# Nanobody substitutions against archaeal elongation factor 1-beta

Target, elongation factor 1-beta from Archaea: MELNLAVNMRIMPEGVETDLNEIKEKLNGIVEKYGKVNSADAKPIAFGLKALEVVVLLNDKKGGTDEIQAEISKIFGVGEVDVTGMTLI

Starting nanobody, numbered sequentially along the chain: EVQLVESGGGLVQPGGSLRLSCAASGFTFSDADLSWVRQAPGKGLEWIGTILASGTAFYNPSLKSLVTISRDNSKNTLYLQMNSLRAEDTATYYCAAVESYAGGYGVDNTDYWGQGTTVTVSS

Here is the predicted structure of the unmutated complex.
Amino acid sequence: MELNLAVNMRIMPEGVETDLNEIKEKLNGIVEKYGKVNSADAKPIAFGLKALEVVVLLNDKKGGTDEIQAEISKIFGVGEVDVTGMTLI
Amino acid sequence: EVQLVESGGGLVQPGGSLRLSCAASGFTFSDADLSWVRQAPGKGLEWIGTILASGTAFYNPSLKSLVTISRDNSKNTLYLQMNSLRAEDTATYYCAAVESYAGGYGVDNTDYWGQGTTVTVSS
Repeated sequence: MELNLAVNMRIMPEGVETDLNEIKEKLNGIVEKYGKVNSADAKPIAFGLKALEVVVLLNDKKGGTDEIQAEISKIFGVGEVDVTGMTLI
Repeated sequence: EVQLVESGGGLVQPGGSLRLSCAASGFTFSDADLSWVRQAPGKGLEWIGTILASGTAFYNPSLKSLVTISRDNSKNTLYLQMNSLRAEDTATYYCAAVESYAGGYGVDNTDYWGQGTTVTVSS
């Protein structure tokens, strides 16, 4: 199946001391069931707080967005996962 | 013209509660992530928390049980509710907004700051 859907997600940590690299390392294991992690980058939100901005490539007919979001939310240290955009490529 | 104006500060007794307001104008409030930061006399800046455009709030862990941040997009107003105030909460309280049209330039992404409102906790 072709990976033709880019899904943008914003992963908010529980707090300022959360290690975003530990969260980032677990993304591939979750996403590979459905597609591929295209990118995952830490971005500053406020003084000392960062979030992960992640792009996941999926197939639009196979889906997997809701499942990925739910599984990422279960990772230790994750506070909130928001889908911020979807784009057919 | 972008403006952020804090209000609601003043003298309050220990154990008391106070709600600060931040009235915003000159930008699209509903798209902005908004923060509260404070500075006690002779100390550096201390981040209190950040509320996203979605309404989800994140807090400094040391303050999480004492404060609540909320927003009212229909009034372009950010709020900070503080409870069980103590002398160590005496500070100037600032609201800040990030509007990231050119995003990613600096370490601190806060583009706009208010003038601050002073809270004094004293018996």

All structures and outcomes here are computed predictions, not measurements.

## Mutant 1: Asp33Pro

When Asp33Pro is introduced into the starting design, predicted binding declines. Proline removes a negative charge from CDR1 and restricts its backbone, but neither version can be placed reliably on the target, so contacts cannot explain the drop. The starting design remains the running best.

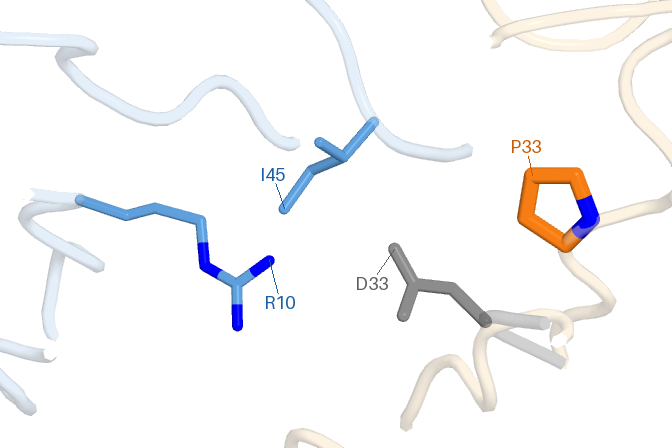
Asp33Pro, with the old side chain in gray, the new one in orange, and target Arg10 and Ile45 in blue. The close-ups each come from a single predicted structure, whose polar contacts are dashed; the text counts only contacts that most of the models share.

## Mutant 2: Thr56Arg

Modelled binding after Thr56Arg is stronger. The nanobody now has a credible position on the target, with the CDR2 arginine resting against target Gly79 and hydrogen-bonding to its backbone. Arginine's long reach probably helps, and its positive charge may suit a patch that includes target Glu14 and Glu80. This mutant becomes the running best.

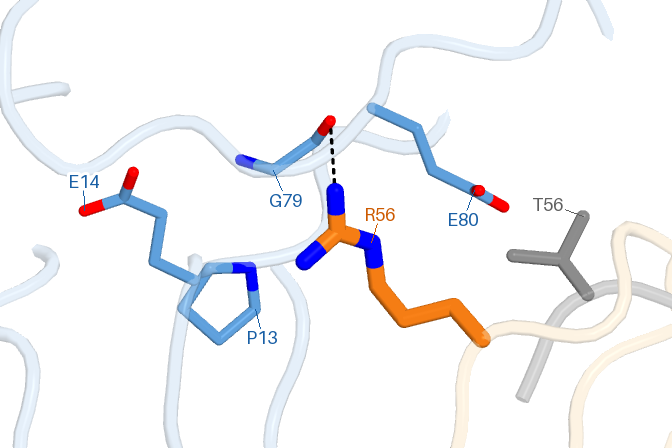
Thr56Arg with target Pro13, Glu14, Gly79 and Glu80.

## Mutant 3: Arg56Trp+Tyr101Ser+Gly106Met

Predicted binding after Arg56Trp+Tyr101Ser+Gly106Met deteriorates sharply, and the complex is no longer well defined. Before the change, Arg56 bonds to target Gly79, while in CDR3 Tyr101 has no stable contact and Gly106 only grazes target Pro44, Ile45 and Ala46. Losing the arginine is a plausible cause, but its effect is not isolated. None of the three is kept.

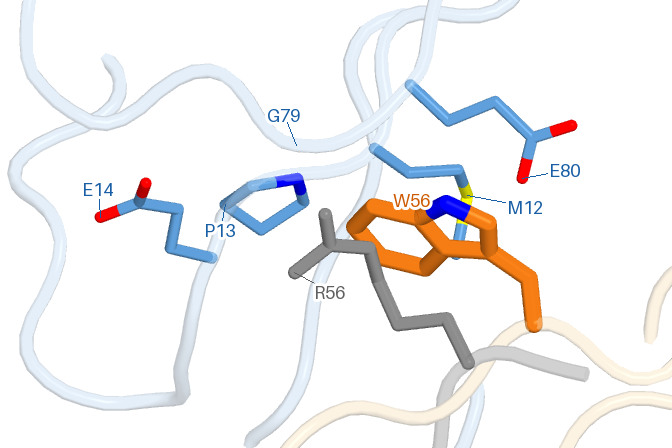
Arg56Trp with target Met12, Pro13, Glu14, Gly79 and Glu80.

## Mutant 4: Phe58Ile

Expected affinity after Phe58Ile is reduced. In CDR2, Phe58 covers target Met12, Pro13, Gly15, Val16 and Leu49. Isoleucine reaches only Gly15 and Leu49 of that set, and the binder shifts. Both side chains are hydrophobic, so the patch seems to need the breadth of a flat ring as well. Phe58 stays.

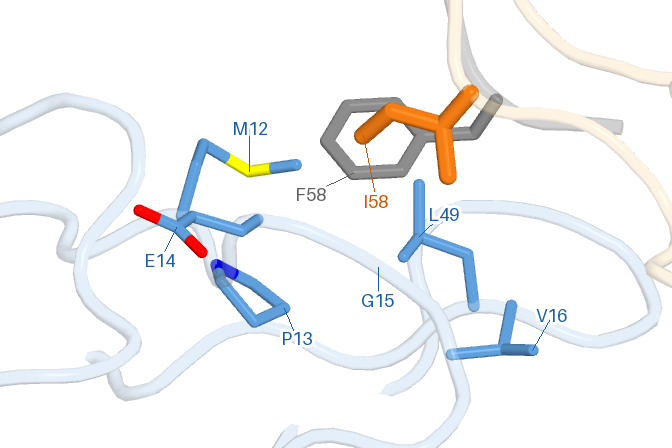
Phe58Ile beside the target's Met12 to Val16 stretch and Leu49.

## Mutant 5: Leu52Phe+Ser54Thr+Tyr105Arg

From what the model says, Leu52Phe+Ser54Thr+Tyr105Arg likely diminishes binding greatly. In the running best, CDR2's Leu52 lies against target Met12 and Glu80, Ser54 hydrogen-bonds to that glutamate, and CDR3's Tyr105 leans on target Lys43. The mutant has no dependable placement. Extra bulk may crowd CDR2, or the arginine may repel the lysine, but these possibilities cannot be separated. The set is dropped.

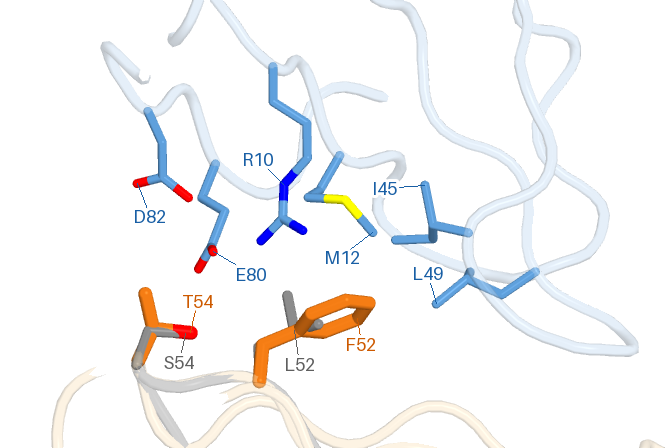
Leu52Phe+Ser54Thr laid onto the earlier pose, with target residues including Met12 and Glu80.

## Mutant 6: Ser100Phe

When introduced into this binder, Ser100Phe has essentially no effect on predicted binding. The CDR3 serine just brushes target Arg10, and the phenylalanine finds no lasting partner, although the binder repositions. A large hydrophobic group presumably adds little without a surface to bury against. The running best keeps Ser100.

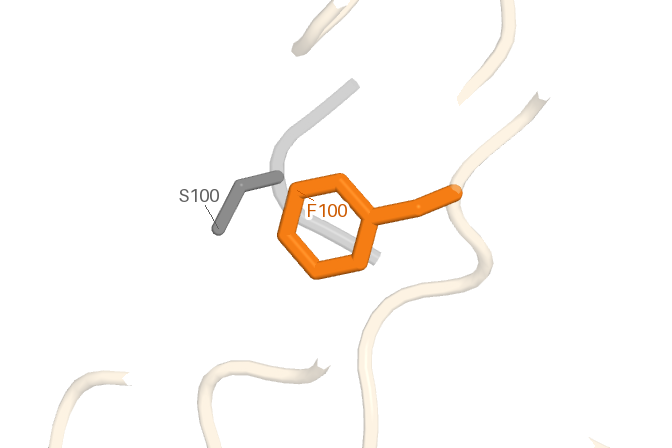
Ser100Phe with the old binder laid onto the new pose and no target residue close enough to draw.

## Mutant 7: Gly104Gln+Gly106Ile+Asp108Ala

When Gly104Gln+Gly106Ile+Asp108Ala is introduced into the running best, computed binding declines steeply. These CDR3 residues make little contact beforehand: Gly104 skims target Glu53, Gly106 skims target Pro44 to Ala46, and Asp108 has no consistent partner. Yet the mutant cannot be docked with confidence. The glycines may allow a loop shape or close approach that larger residues prevent, though the contacts do not establish this. Nothing is carried forward.

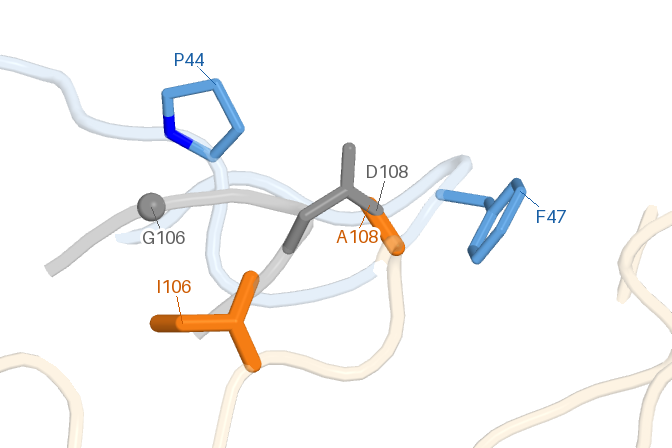
Gly106Ile+Asp108Ala laid onto the earlier pose, with target Pro44 and Phe47.

## Mutant 8: Asp33Pro with Arg56 present

Predicted binding after Asp33Pro, now in the Arg56 background, is much weaker. This time there is a contact to examine: Asp33 forms a salt bridge with target Arg10. Proline cannot supply that charge pairing and may also distort CDR1, either of which could explain why the binder's position becomes uncertain. Asp33 is retained.

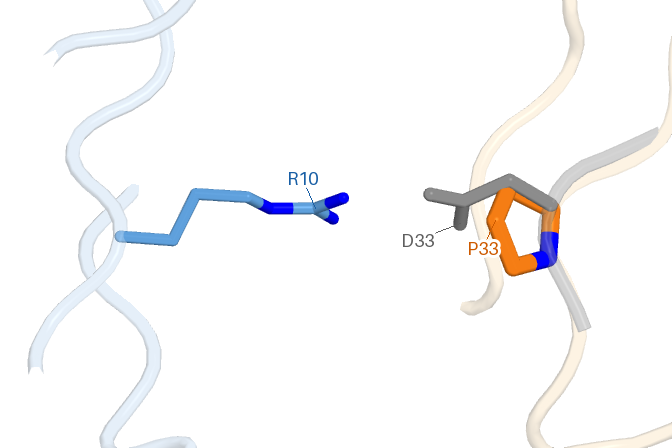
Asp33Pro laid onto the earlier pose, with target Arg10.

## Mutant 9: Phe58Leu+Tyr59His+Tyr101Ile

Modelled binding after Phe58Leu+Tyr59His+Tyr101Ile deteriorates severely, leaving no trustworthy complex. Of the original residues, Phe58 spans the patch around target Met12 and Leu49, Tyr59 lightly meets target Val16, and Tyr101 makes no regular contact. Removing the ring at 58 is the natural suspect given Phe58Ile, but the other two substitutions may contribute. The running best is unchanged.

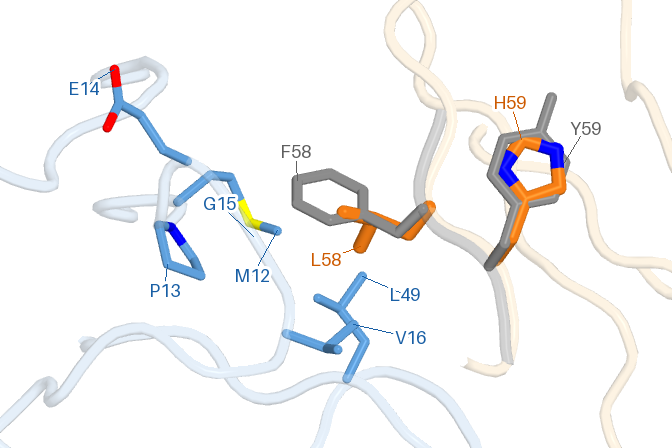
Phe58Leu+Tyr59His laid onto the earlier pose, with target Met12 to Val16 and Leu49.

## Mutant 10: Gly106Tyr

Expected affinity after Gly106Tyr is about the same. This CDR3 position trades faint contact with target Pro44, Ile45 and Ala46 for a hydrogen bond to target Arg10. The new bond may only repay the cost of displacing water or adjusting the loop. Position 106 evidently can accept a large residue, but the substitution is not adopted.

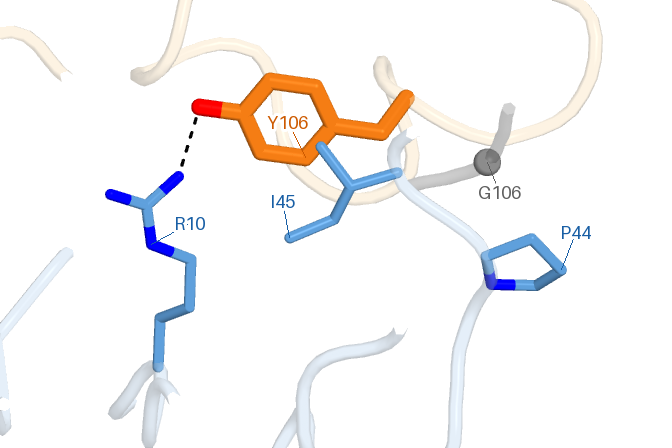
Gly106Tyr with target Arg10, Pro44 and Ile45.

## Mutant 11: Phe58Tyr

According to the model, Phe58Tyr likely enhances binding by a large margin. Tyrosine preserves the ring's contacts with target Met12, Pro13, Gly15, Val16 and Leu49, and adds a hydrogen bond to the Pro13 backbone. The only chemical addition is a hydroxyl, so the gain probably comes from anchoring an already well-seated ring without giving up any packing. This mutant, carrying Arg56 and Tyr58, becomes the running best.

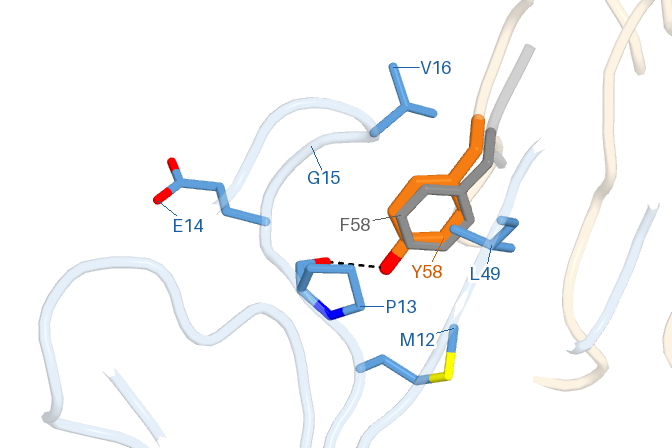
Phe58Tyr with target Met12, Pro13, Glu14, Gly15, Val16 and Leu49.

## Mutant 12: Tyr105Met

In this binder, Tyr105Met has no appreciable effect on predicted binding. Tyr105 now makes only glancing contact with target Ser39, Glu53 and Val55, whereas methionine settles against Glu53. A nonpolar side chain next to a glutamate offers no charge complementarity, which may be why the closer contact earns nothing. Tyr105 stays.

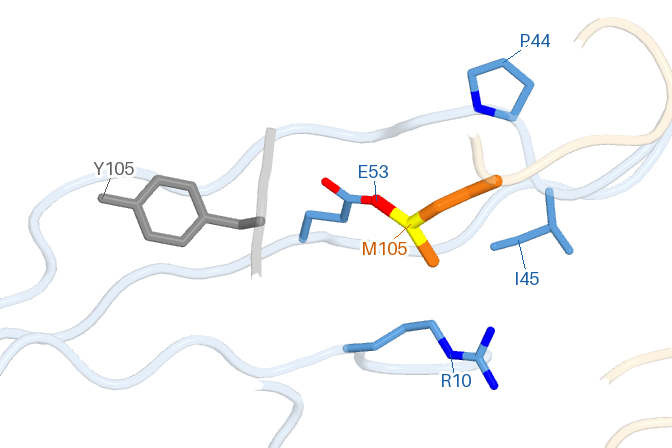
Tyr105Met with the old binder laid onto the new pose, showing target Arg10, Pro44, Ile45 and Glu53.

## Mutant 13: Asp33Asn

When Asp33Asn is introduced into the running best, predicted binding falls sharply. The salt bridge to target Arg10 disappears, and asparagine holds no contact in its place. The binder also moves, and its Thr50 loses contact with target Leu49. Since asparagine is nearly the same size as aspartate but neutral, this points to the charge more clearly than proline does. The running best keeps Asp33.

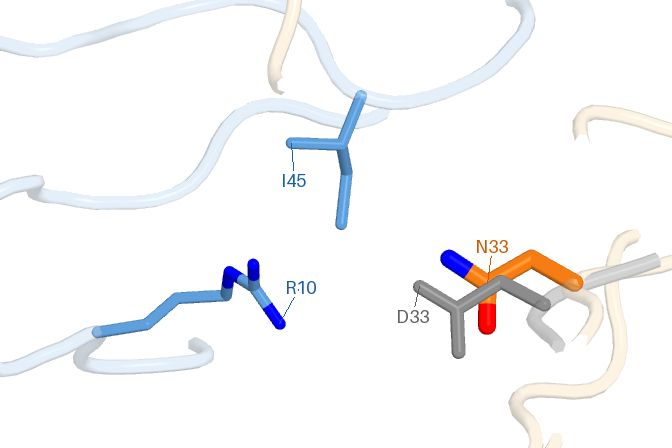
Asp33Asn with target Arg10 and Ile45.

## Mutant 14: Tyr58Arg+Gly104Ile+Tyr105Leu

Computed binding after Tyr58Arg+Gly104Ile+Tyr105Leu is far weaker, with no convincing arrangement of the two proteins. The mutant gives up the Tyr58 ring and the hydroxyl that can bond to target Pro13, while Gly104 and Tyr105 have only light contacts around target Glu53 to lose. Arginine is probably a poor match for the largely nonpolar patch, although a branched residue at 104 could also strain CDR3. All three are discarded.

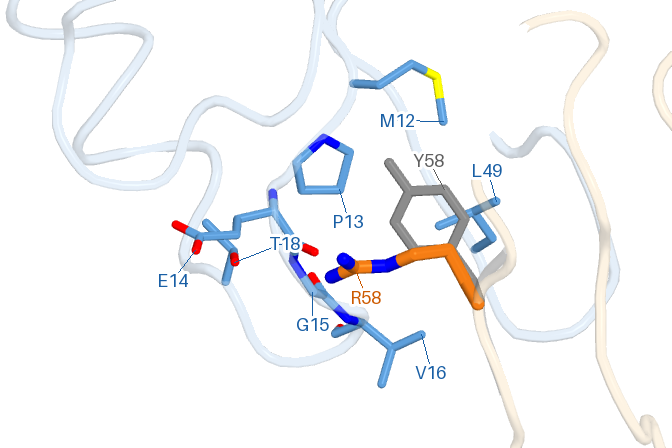
Tyr58Arg laid onto the earlier pose, with target Met12 to Val16, Thr18 and Leu49.

## Mutant 15: Val98Thr+Asp108Thr+Asp111Ile

Predicted binding after Val98Thr+Asp108Thr+Asp111Ile improves. The contacts of these CDR3 residues do not explain it: position 98 grazes target Ile45 before and after, and neither 108 nor 111 engages the target steadily in either version.

The gains appear elsewhere in the loop. Binder Ala102 now sits against target Asn8 and Thr84, and the backbone of binder Gly104 hydrogen-bonds to that same Asn8. The substitutions may favor a different loop shape, and removing two negative charges may help against an acidic target. No single one can take the credit, and all three enter the running best.

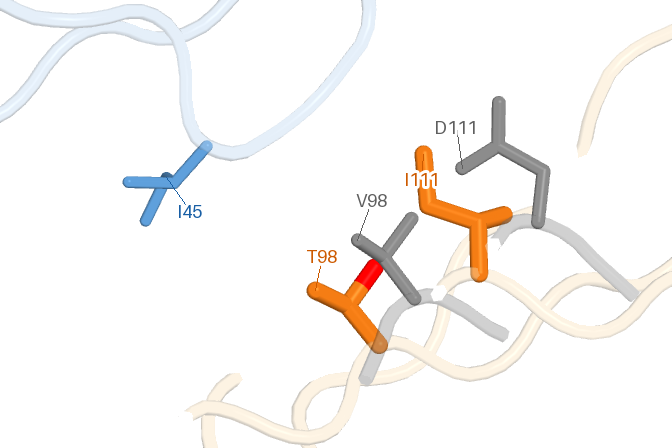
Val98Thr+Asp111Ile with target Ile45.

## Mutant 16: Asp33Gln+Thr50Glu+Tyr105Ile

Expected affinity after Asp33Gln+Thr50Glu+Tyr105Ile is greatly reduced, and the binder cannot be placed reliably. In the running best, Asp33 pairs with target Arg10, CDR2's Thr50 rests on target Ala46 and Leu49, and Tyr105 now lies against target Asn38 and Ile89. Neutralizing position 33 could be enough, judging from Asp33Asn, and a glutamate at 50 would bring charge to a nonpolar surface. The individual effects are unresolved, and the set is not kept.

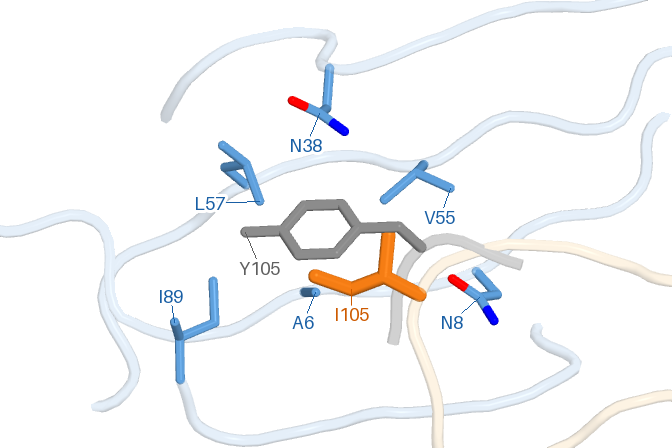
Tyr105Ile with target Ala6, Asn8, Asn38, Val55, Leu57 and Ile89.

## Mutant 17: Arg56Glu

The model suggests that Arg56Glu greatly diminishes binding. In the running best, Arg56 still touches target Gly79, though its hydrogen bond now goes to the backbone of target Glu14. With glutamate, no well-defined complex emerges. A carboxylate cannot donate a hydrogen bond to a backbone carbonyl, and it may be repelled by target Glu14 and Glu80. Arg56 stays.

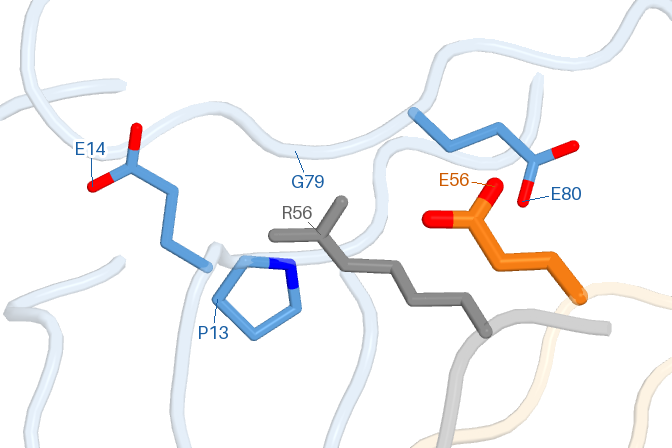
Arg56Glu with target Pro13, Glu14, Gly79 and Glu80.

## The overall best and what this target wants

The overall best is mutant 15, which carries Thr56Arg+Phe58Tyr+Val98Thr+Asp108Thr+Asp111Ile. It is predicted to bind far better than the starting design, with a confidently modelled interface.

Its sequence: EVQLVESGGGLVQPGGSLRLSCAASGFTFSDADLSWVRQAPGKGLEWIGTILASGRAYYNPSLKSLVTISRDNSKNTLYLQMNSLRAEDTATYYCAATESYAGGYGVTNTIYWGQGTTVTVSS

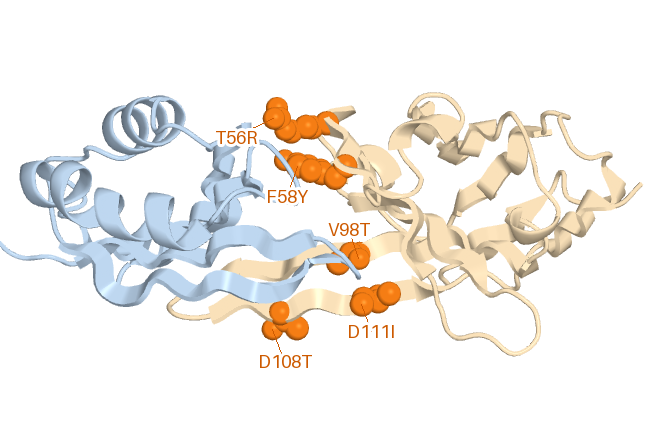
The whole final complex, with the target in pale blue, the binder in pale orange, and side chains that differ from the start as orange spheres.

The predictions most clearly favor three binder residues. Position 33 wants a negative charge, supplied by aspartate, opposite target Arg10. Position 56 wants a long, positive hydrogen-bond donor, arginine, near target Glu14 and Gly79. Position 58 wants tyrosine, whose ring covers the patch around target Met12, Val16 and Leu49 while its hydroxyl can reach the Pro13 backbone.

The supporting contacts are less directly tested. In CDR2, Thr50 meets target Ala46 and Leu49, Leu52 meets target Met12 and Glu80, and Ser54 bonds to that glutamate. The framework contributes nonpolar surface, with Val37, Trp47 and Trp113 around target Phe47, and Pro61 on target Val16. In CDR3, Ala102 and the Gly104 backbone engage target Asn8, Thr84 and Thr87 between them, Tyr105 contacts target Asn38 and Ile89, and Val107 contacts target Glu53. The predictions favor Thr98, Thr108 and Ile111 as a group, perhaps because they position this loop.

They argue against neutralizing 33, reversing the charge at 56 or removing the ring at 58. Both combinations that enlarge Gly104 also fare badly, so glycine is the cautious choice there, while adding an aromatic side chain at 100 or 106 brings no predicted gain.